Shaping a nanobody against a Paenibacillus helix-turn-helix domain

Our target is an AraC/XylS-type helix-turn-helix protein from an unclassified Paenibacillus, and the sequence may represent just one domain.

Target sequence: MFETIAEEARNQLLHGRTFADQVYKWVTRCMPSSFPSVKDAASNFNVSVRTLQSNLKQEQATYNQLFNKARMEFAVHYLKIPHFTVGEIAYLLQFSEPSAFQSAFKRWTGLPPGQFRETCRYKQRGVPYNK

The site is mostly helical, with some neighboring loops. It offers polar side chains, including glutamines and asparagines, beside hydrophobic methionine, tryptophan and phenylalanine. Our binder is a nanobody of 120 residues.

Starting nanobody: EVQLVESGGGLVQAGGSLRLSCAASGFIFSLYAFYWYRQAPGKEREWVAAINVLGITSYADSVKGRFTISRDNSKNTVYLQMNSLKPEDTAVYYCNVREPLDPDNPKEYWGQGTQVTVSS

In silico complex, binder last:
Amino acid sequence: MFETIAEEARNQLLHGRTFADQVYKWVTRCMPSSFPSVKDAASNFNVSVRTLQSNLKQEQATYNQLFNKARMEFAVHYLKIPHFTVGEIAYLLQFSEPSAFQSAFKRWTGLPPGQFRETCRYKQRGVPYNK
Amino acid sequence: EVQLVESGGGLVQAGGSLRLSCAASGFIFSLYAFYWYRQAPGKEREWVAAINVLGITSYADSVKGRFTISRDNSKNTVYLQMNSLKPEDTAVYYCNVREPLDPDNPKEYWGQGTQVTVSS
């Protein structure tokens, strides 16, 4: 399960060997066991936080983008499993409360988590995202 | 430097088809959601279609069933296939891109637009 999510996340971000891709792969490997901060990432790559952020910026990325892409991929995975409630998923992904998860997921995908779950049952017909 | 370059617009008779392209550069394409908007003379710019970072699509009611948005991450390009075109589809079509994953550093970019003219 988690190994498959990490492999799919890697393929969706980049196909090359850029620094952003390495950070993203590392973040997805840490989840869901841990939710690494930018400081944790800097320590792992043996650089300062400033250097990490500068290297990502040169590739037009931010740590928050990569972190939240990983969280989104795990959210999608959990939403496809019938016995996880939206509230349980919010906790598993380290949101402070279910409403924070619902807002973030809607920002990321354009759909509330419950509605996304329904589209998975009906072959993922979406709704407008810019509203 | 971010660039969005629309192409594929032109003059077409009612009932015809066109395919618009939006070639993107200067950002990690797969991390962004893409939108098509259009603006007819004397009207407000209106949303037409969207495709999010997961590839989920959505459409305005006025184009549903006739238009299809798609993305090719290997070519950094978003498409709008427009079928069964009507005179009321006449507008400048704009590619818009939004970064949805970092709320503390939101990014939004617009293309310059491509003209679509549907004659009766």

All structures here are computed, so every effect on binding is a prediction rather than a measurement. Numbering runs sequentially along each chain. Mutations are always in the binder, and each trial is compared with the current lead, the best design so far.

1. We begin with G26H and P103D. Gly26, in CDR1, grazes the target's Gln60, while Pro103, in CDR3, rests against its Arg107. The pair is predicted to destabilize the complex. Asp103 forms a salt bridge with Arg107 and His26 still only grazes Gln60, but the binder shifts. An attractive charge pair may not repay a change in loop shape.

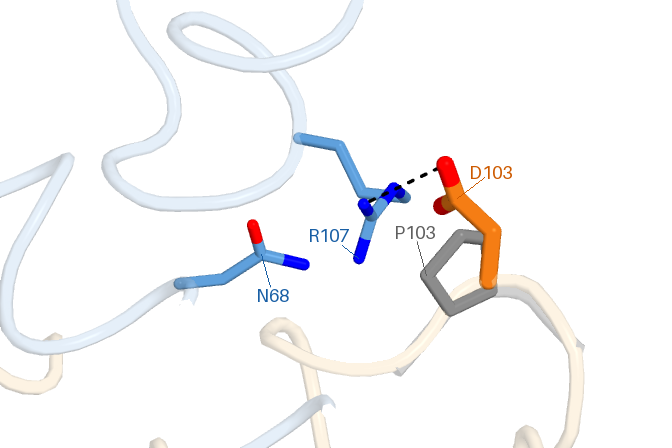
P103D near the target's Asn68 and Arg107, with the old side chain gray, the new one orange and target residues blue. Only one of the repeated predictions is pictured each time, with dashes for its possible hydrogen bonds; the text follows the consensus of the predictions, so the two can differ.

2. Next come A50S and I56V, both in CDR2. Ala50 has no steady partner, and Ile56 packs against the target's Phe116. The predicted loss is large, and the model cannot place the binder reliably. Valine may reach Phe116 poorly, or serine may disturb the loop's base; we cannot separate the two.

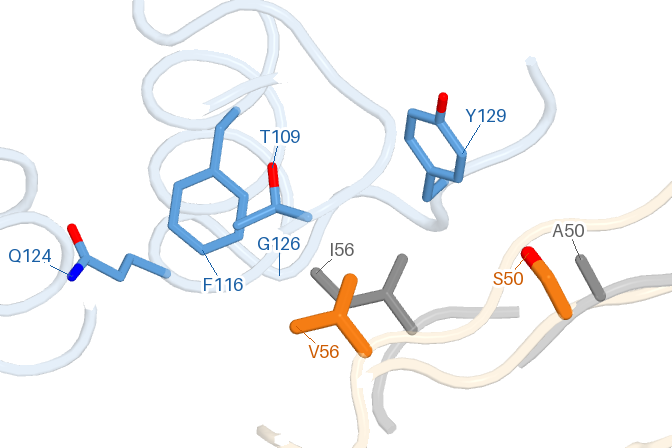
I56V and A50S, with target residues including Thr109, Phe116 and Tyr129.

3. Y35V shrinks an aromatic residue at the end of CDR1 that makes no lasting contact with the target. This is expected to hurt badly, leaving no dependable binding arrangement. Contacts do not explain it, though the ring may support the nanobody's own loops.

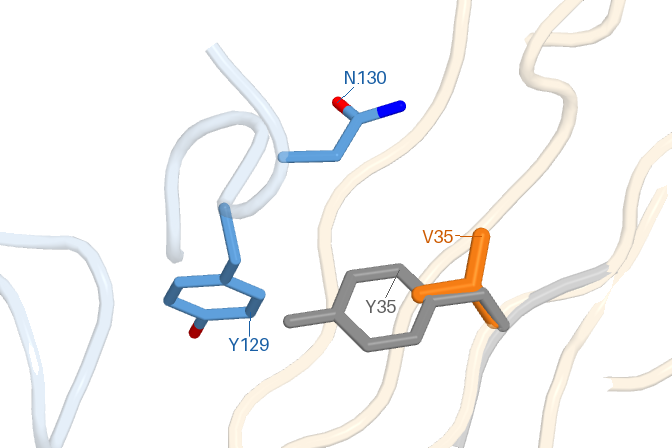
Y35V overlaid on the lead's pose, near the target's Tyr129 and Asn130.

4. P103T changes only the proline that lies against the target's Arg107. It is predicted to destabilize the complex severely, and no convincing pose emerges. Proline restricts the backbone, so it plausibly holds CDR3 in a shape that neither threonine nor aspartate maintains.

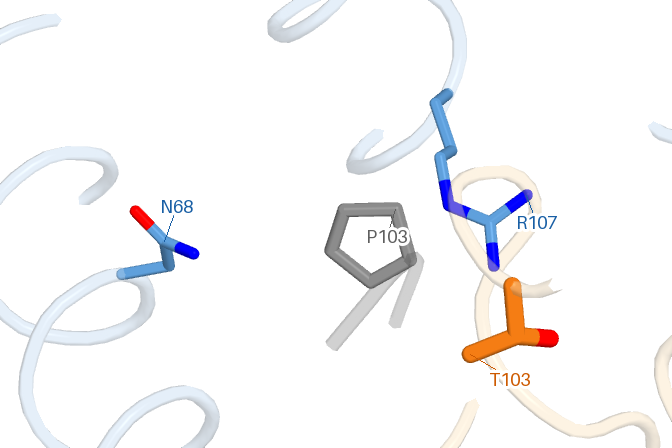
P103T overlaid on the lead's pose, beside the target's Asn68 and Arg107.

5. With L54P we turn to a CDR2 leucine that packs against the target's Met72, Val76 and Thr109. The result is a large predicted loss, with the binder's placement uncertain. Proline probably cannot cover this hydrophobic patch as leucine does, and it may also distort the turn.

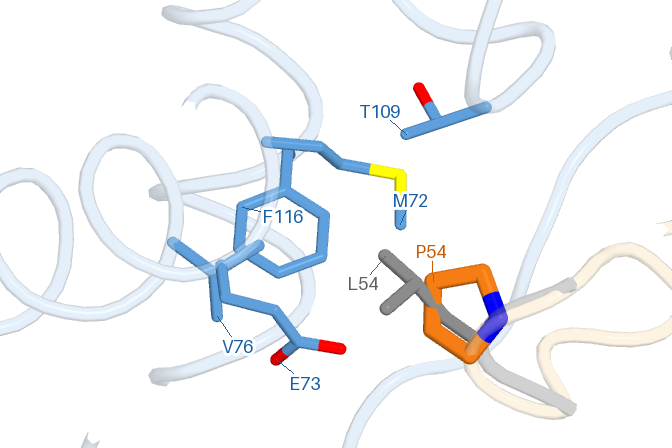
L54P overlaid on the lead's pose, facing the target's Met72, Val76, Thr109 and Phe116.

6. P100V replaces the CDR3 proline that sits against the target's Trp108. This mutation is predicted to stabilize the complex, and it enters the current lead. Valine keeps the Trp108 contact, while the binder's Tyr32 gains a hydrogen bond to the target's Gln65. A compact hydrophobic residue with a freer backbone may let the loops settle better.

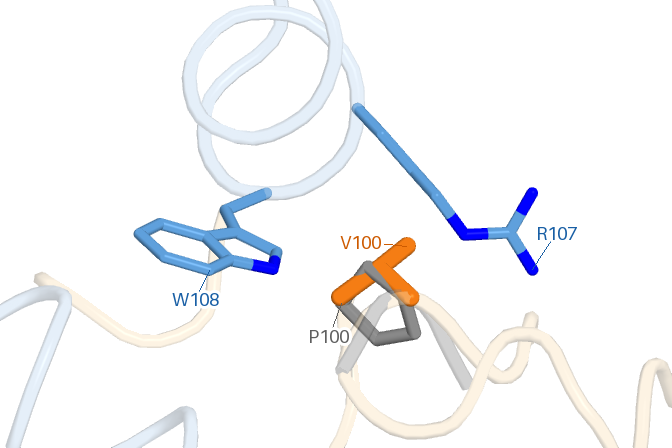
P100V beside the target's Arg107 and Trp108.

7. Now consider G26A with Y32W. In the current lead, the Gly26 backbone hydrogen-bonds to the target's Gln60, and Tyr32 bonds to its Gln65. Together they are expected to hurt. Both bonds disappear: Ala26 just brushes Gln60, and Trp32 brushes both glutamines. Tryptophan lacks tyrosine's hydroxyl and alanine limits backbone angles, so either could contribute.

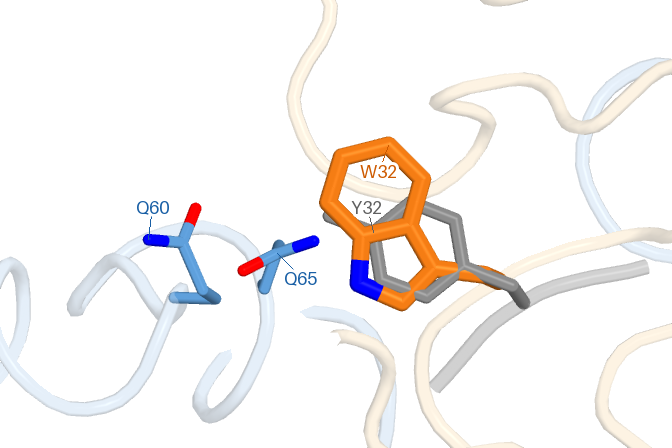
Y32W near the target's Gln60 and Gln65.

8. L54G and E99Y alter two loops at once. Leu54 lies on the target's Met72 and Thr109, and Glu99, in CDR3, packs against and hydrogen-bonds to its Gln65. A large loss is predicted, without a trustworthy pose. Glycine removes a hydrophobic side chain and tyrosine replaces a carboxylate with a bulky ring, but their shares are unknown.

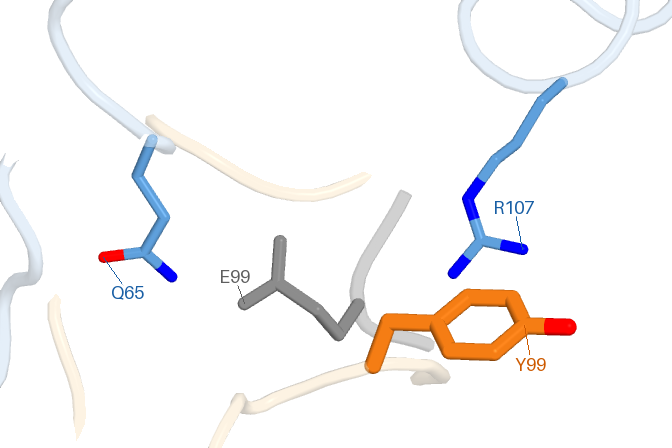
E99Y overlaid on the lead's pose, near the target's Gln65 and Arg107.

9. F27Y and V100Y introduce two tyrosines. Phe27, in CDR1, bonds through its backbone to the target's Gln60, and Val100 touches Trp108. The combination is predicted to destabilize the complex strongly. Tyr27 now meets the target's Ala20 and Asp21, while Tyr100 adds Met72 and a backbone bond to Arg107. Yet the binder's Gly26, Leu31 and Asn52 lose contacts with Gln60, Lys69 and Thr109 respectively, suggesting that the new interactions compromise the existing fit.

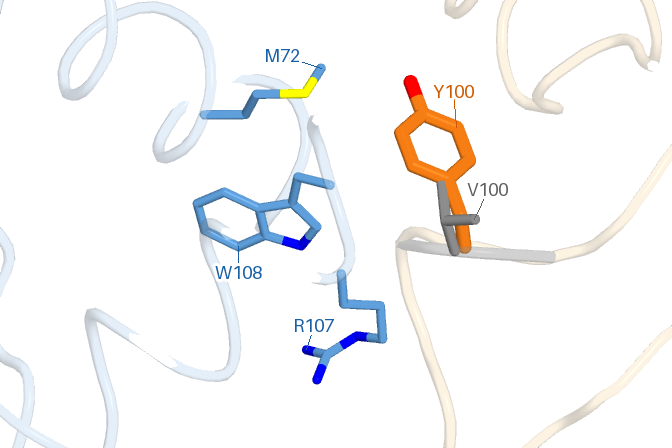
V100Y with the target's Met72, Arg107 and Trp108.

10. L31T changes a CDR1 leucine lying against the target's Gln65 and Lys69. We get a large predicted loss. Threonine hardly reaches either residue, and the binder's Gly26 loses its bond to Gln60, although Ile28 picks up the target's Ala61. Leucine's longer, nonpolar side chain probably suits the carbon-rich stems of glutamine and lysine.

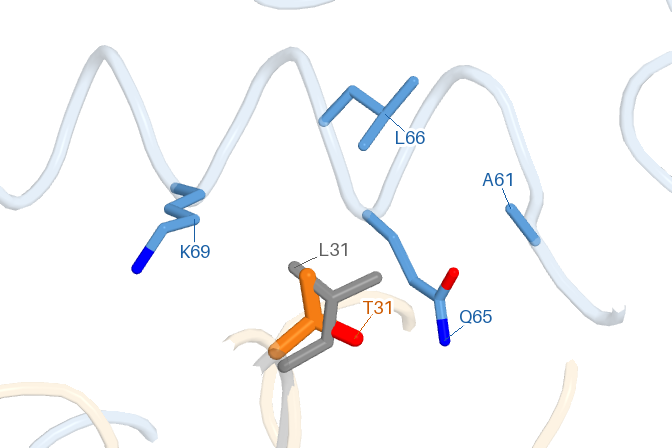
L31T with the target's Ala61, Gln65, Leu66 and Lys69.

11. F27L comes paired with L101F. Phe27 has its backbone bond to the target's Gln60; Leu101, in CDR3, packs against Gln65, Asn68, Lys69 and Trp108, with a backbone bond to Asn68. The pair gives a predicted gain, and both join the current lead. Phe101 keeps all of leucine's contacts and adds Met72, perhaps filling the hollow better. Positions 26 and 27 lose their Gln60 bonds, but the binder's Ile28 gains Ala61, Ser30 bonds to the Gln12 backbone, and Leu31 reaches Leu13. Neither mutation can take sole credit.

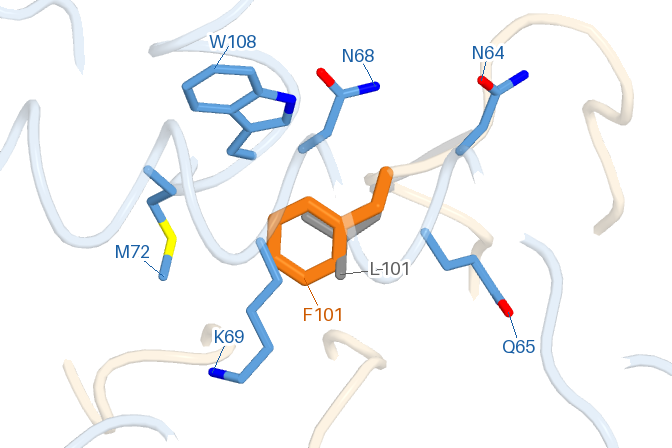
L101F among the target's Asn64, Gln65, Asn68, Lys69, Met72 and Trp108.

12. D102N and P103K change neighbors in CDR3. Asp102 hydrogen-bonds to the target's Thr62 and Asn64, while Pro103 now only skims Asn68 and Arg107. These mutations are expected to hurt. Asn102 holds no steady contact, Lys103 packs against Arg107, and packing by the binder's Leu31 and Glu99 thins out. The carboxylate may be the better hydrogen-bond acceptor here, though losing proline could also be responsible.

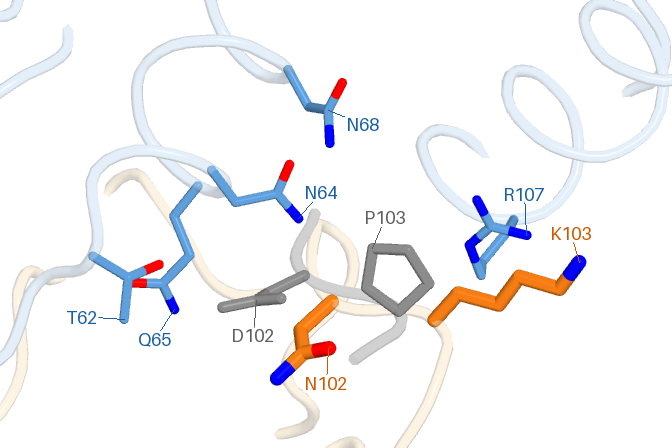
D102N and P103K with the target's Thr62, Asn64, Asn68 and Arg107.

13. F101V acts on the ring nestled among the target's Gln65, Asn68, Lys69, Met72 and Trp108. It is predicted to destabilize the complex greatly, and the model finds no reliable fit. Valine is probably too short to span a hollow that both leucine and phenylalanine reach across.

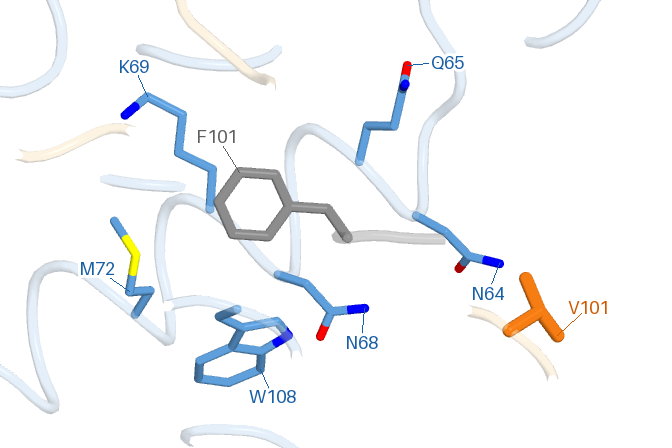
F101V overlaid on the lead's pose, among the target's Gln65, Asn68, Lys69, Met72 and Trp108.

14. L27F restores the original phenylalanine, alongside Y32R. Leu27 lightly touches the target's Arg17 and Gln60, and Tyr32 bonds to Gln65. Predicted binding is essentially unchanged, so we keep the current lead. Phe27 makes the same light contacts, Arg32 only grazes Gln65, and the binder's Ser30 and Leu31 let go of Gln12 and Leu13. These contacts may be dispensable, unless the two mutations offset each other.

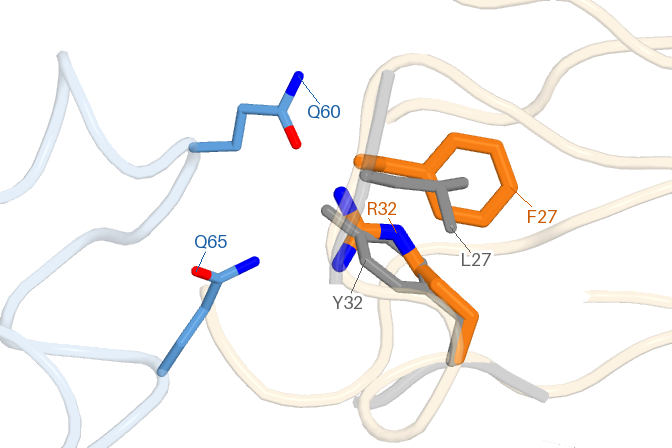
L27F and Y32R near the target's Gln60 and Gln65.

15. V53K and F101Y both involve the target's Met72, which Val53 touches from CDR2 and Phe101 from its hollow. They are expected to hurt considerably, and no credible pose remains. Adding a charge and a hydroxyl beside methionine could be costly, as could bringing lysine near the target's Lys69. Either mutation might be responsible.

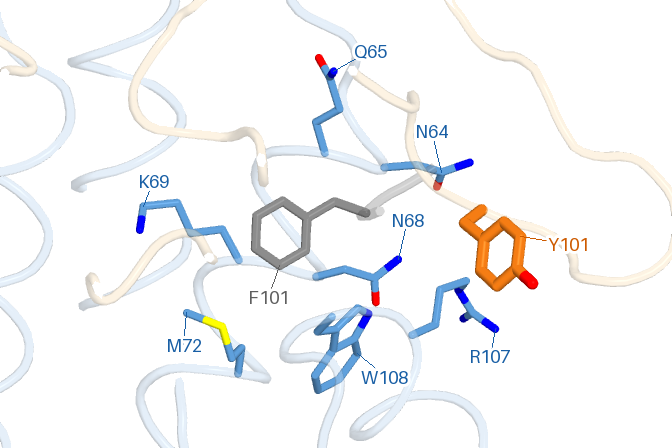
F101Y overlaid on the lead's pose, with target residues including Asn68, Lys69, Met72 and Trp108.

16. I28L and F101I keep both positions hydrophobic. Ile28, in CDR1, packs against the target's Arg17, Gln60 and Ala61, and Phe101 spans Gln65 to Trp108. The predicted loss is large. Leu28 makes only glancing contacts, and Ile101 loses Trp108 and the backbone bond to Asn68. The binder's Ser30, Leu31 and Asp102 also shed contacts. Like valine, isoleucine branches close to the backbone, which may fit position 101 poorly, though I28L could share the blame.

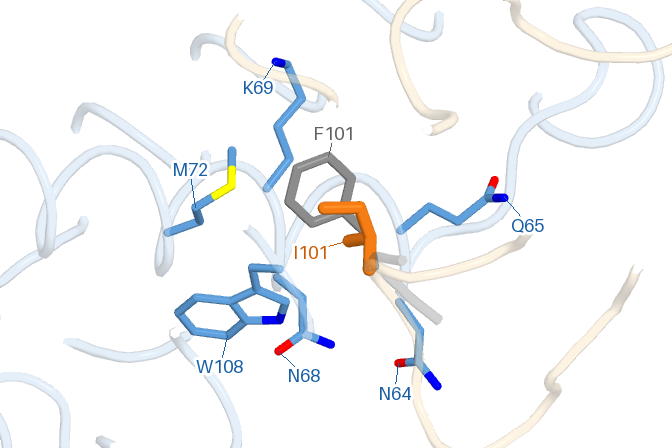
F101I among the target's Gln65, Asn68, Lys69, Met72 and Trp108.

17. V53L lengthens the CDR2 side chain resting on the target's Met72. The mutation is predicted to destabilize the complex. Leu53 packs against Lys69 instead; the binder's Val100 gains a backbone bond to Arg107, but Ile28 loses Ala61. The extra length seems to trade a snug contact for a poorer overall fit.

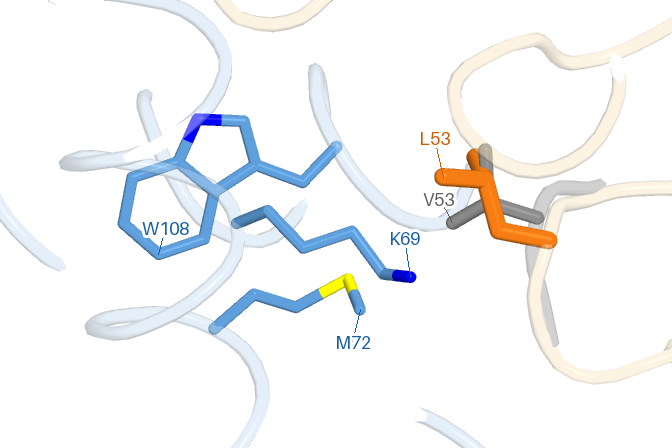
V53L with the target's Lys69, Met72 and Trp108.

The best design is therefore the one from trial 11, carrying F27L, P100V and L101F. It is predicted to bind better than the starting nanobody, with a confidently modeled interface.

Final nanobody: EVQLVESGGGLVQAGGSLRLSCAASGLIFSLYAFYWYRQAPGKEREWVAAINVLGITSYADSVKGRFTISRDNSKNTVYLQMNSLKPEDTAVYYCNVREVFDPDNPKEYWGQGTQVTVSS

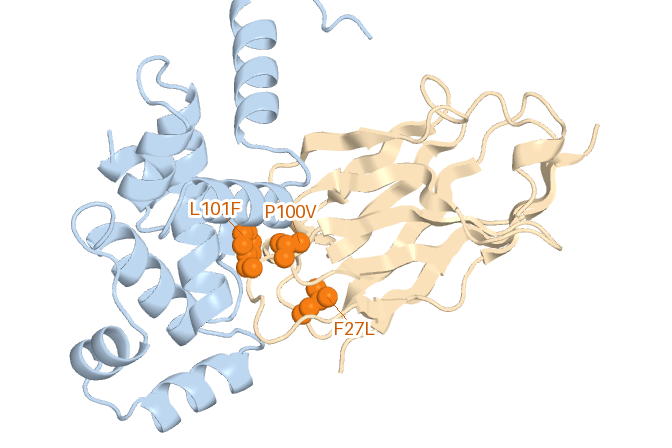
The final complex, with the target pale blue, the binder pale orange and side chains that differ from the start as orange spheres.

So what does this target want? The predictions favor hydrophobic side chains of the appropriate shape around its Met72 and Trp108: phenylalanine at binder position 101, and compact valines at 53 and 100. Leu54 and Ile56 extend that coverage toward the target's Phe116, while Leu31 lies along its Gln65 and Lys69 and Ile28 covers Ala61. Around this core, the favored design keeps the binder's Glu99 bonded to Gln65, Asp102 to Thr62 and Asn64, and Asn52 to the Thr109 backbone, though none was tested alone.

The predictions also favor retaining the binder's Tyr35 and Pro103, despite their sparse contacts. They argue against shortening Leu31 or Leu54, lengthening Val53, and placing residues that branch near the backbone at 101. Adding polar groups beside Met72 looks risky too, and a new salt bridge or hydrogen bond offers little promise when the surrounding fit is disturbed.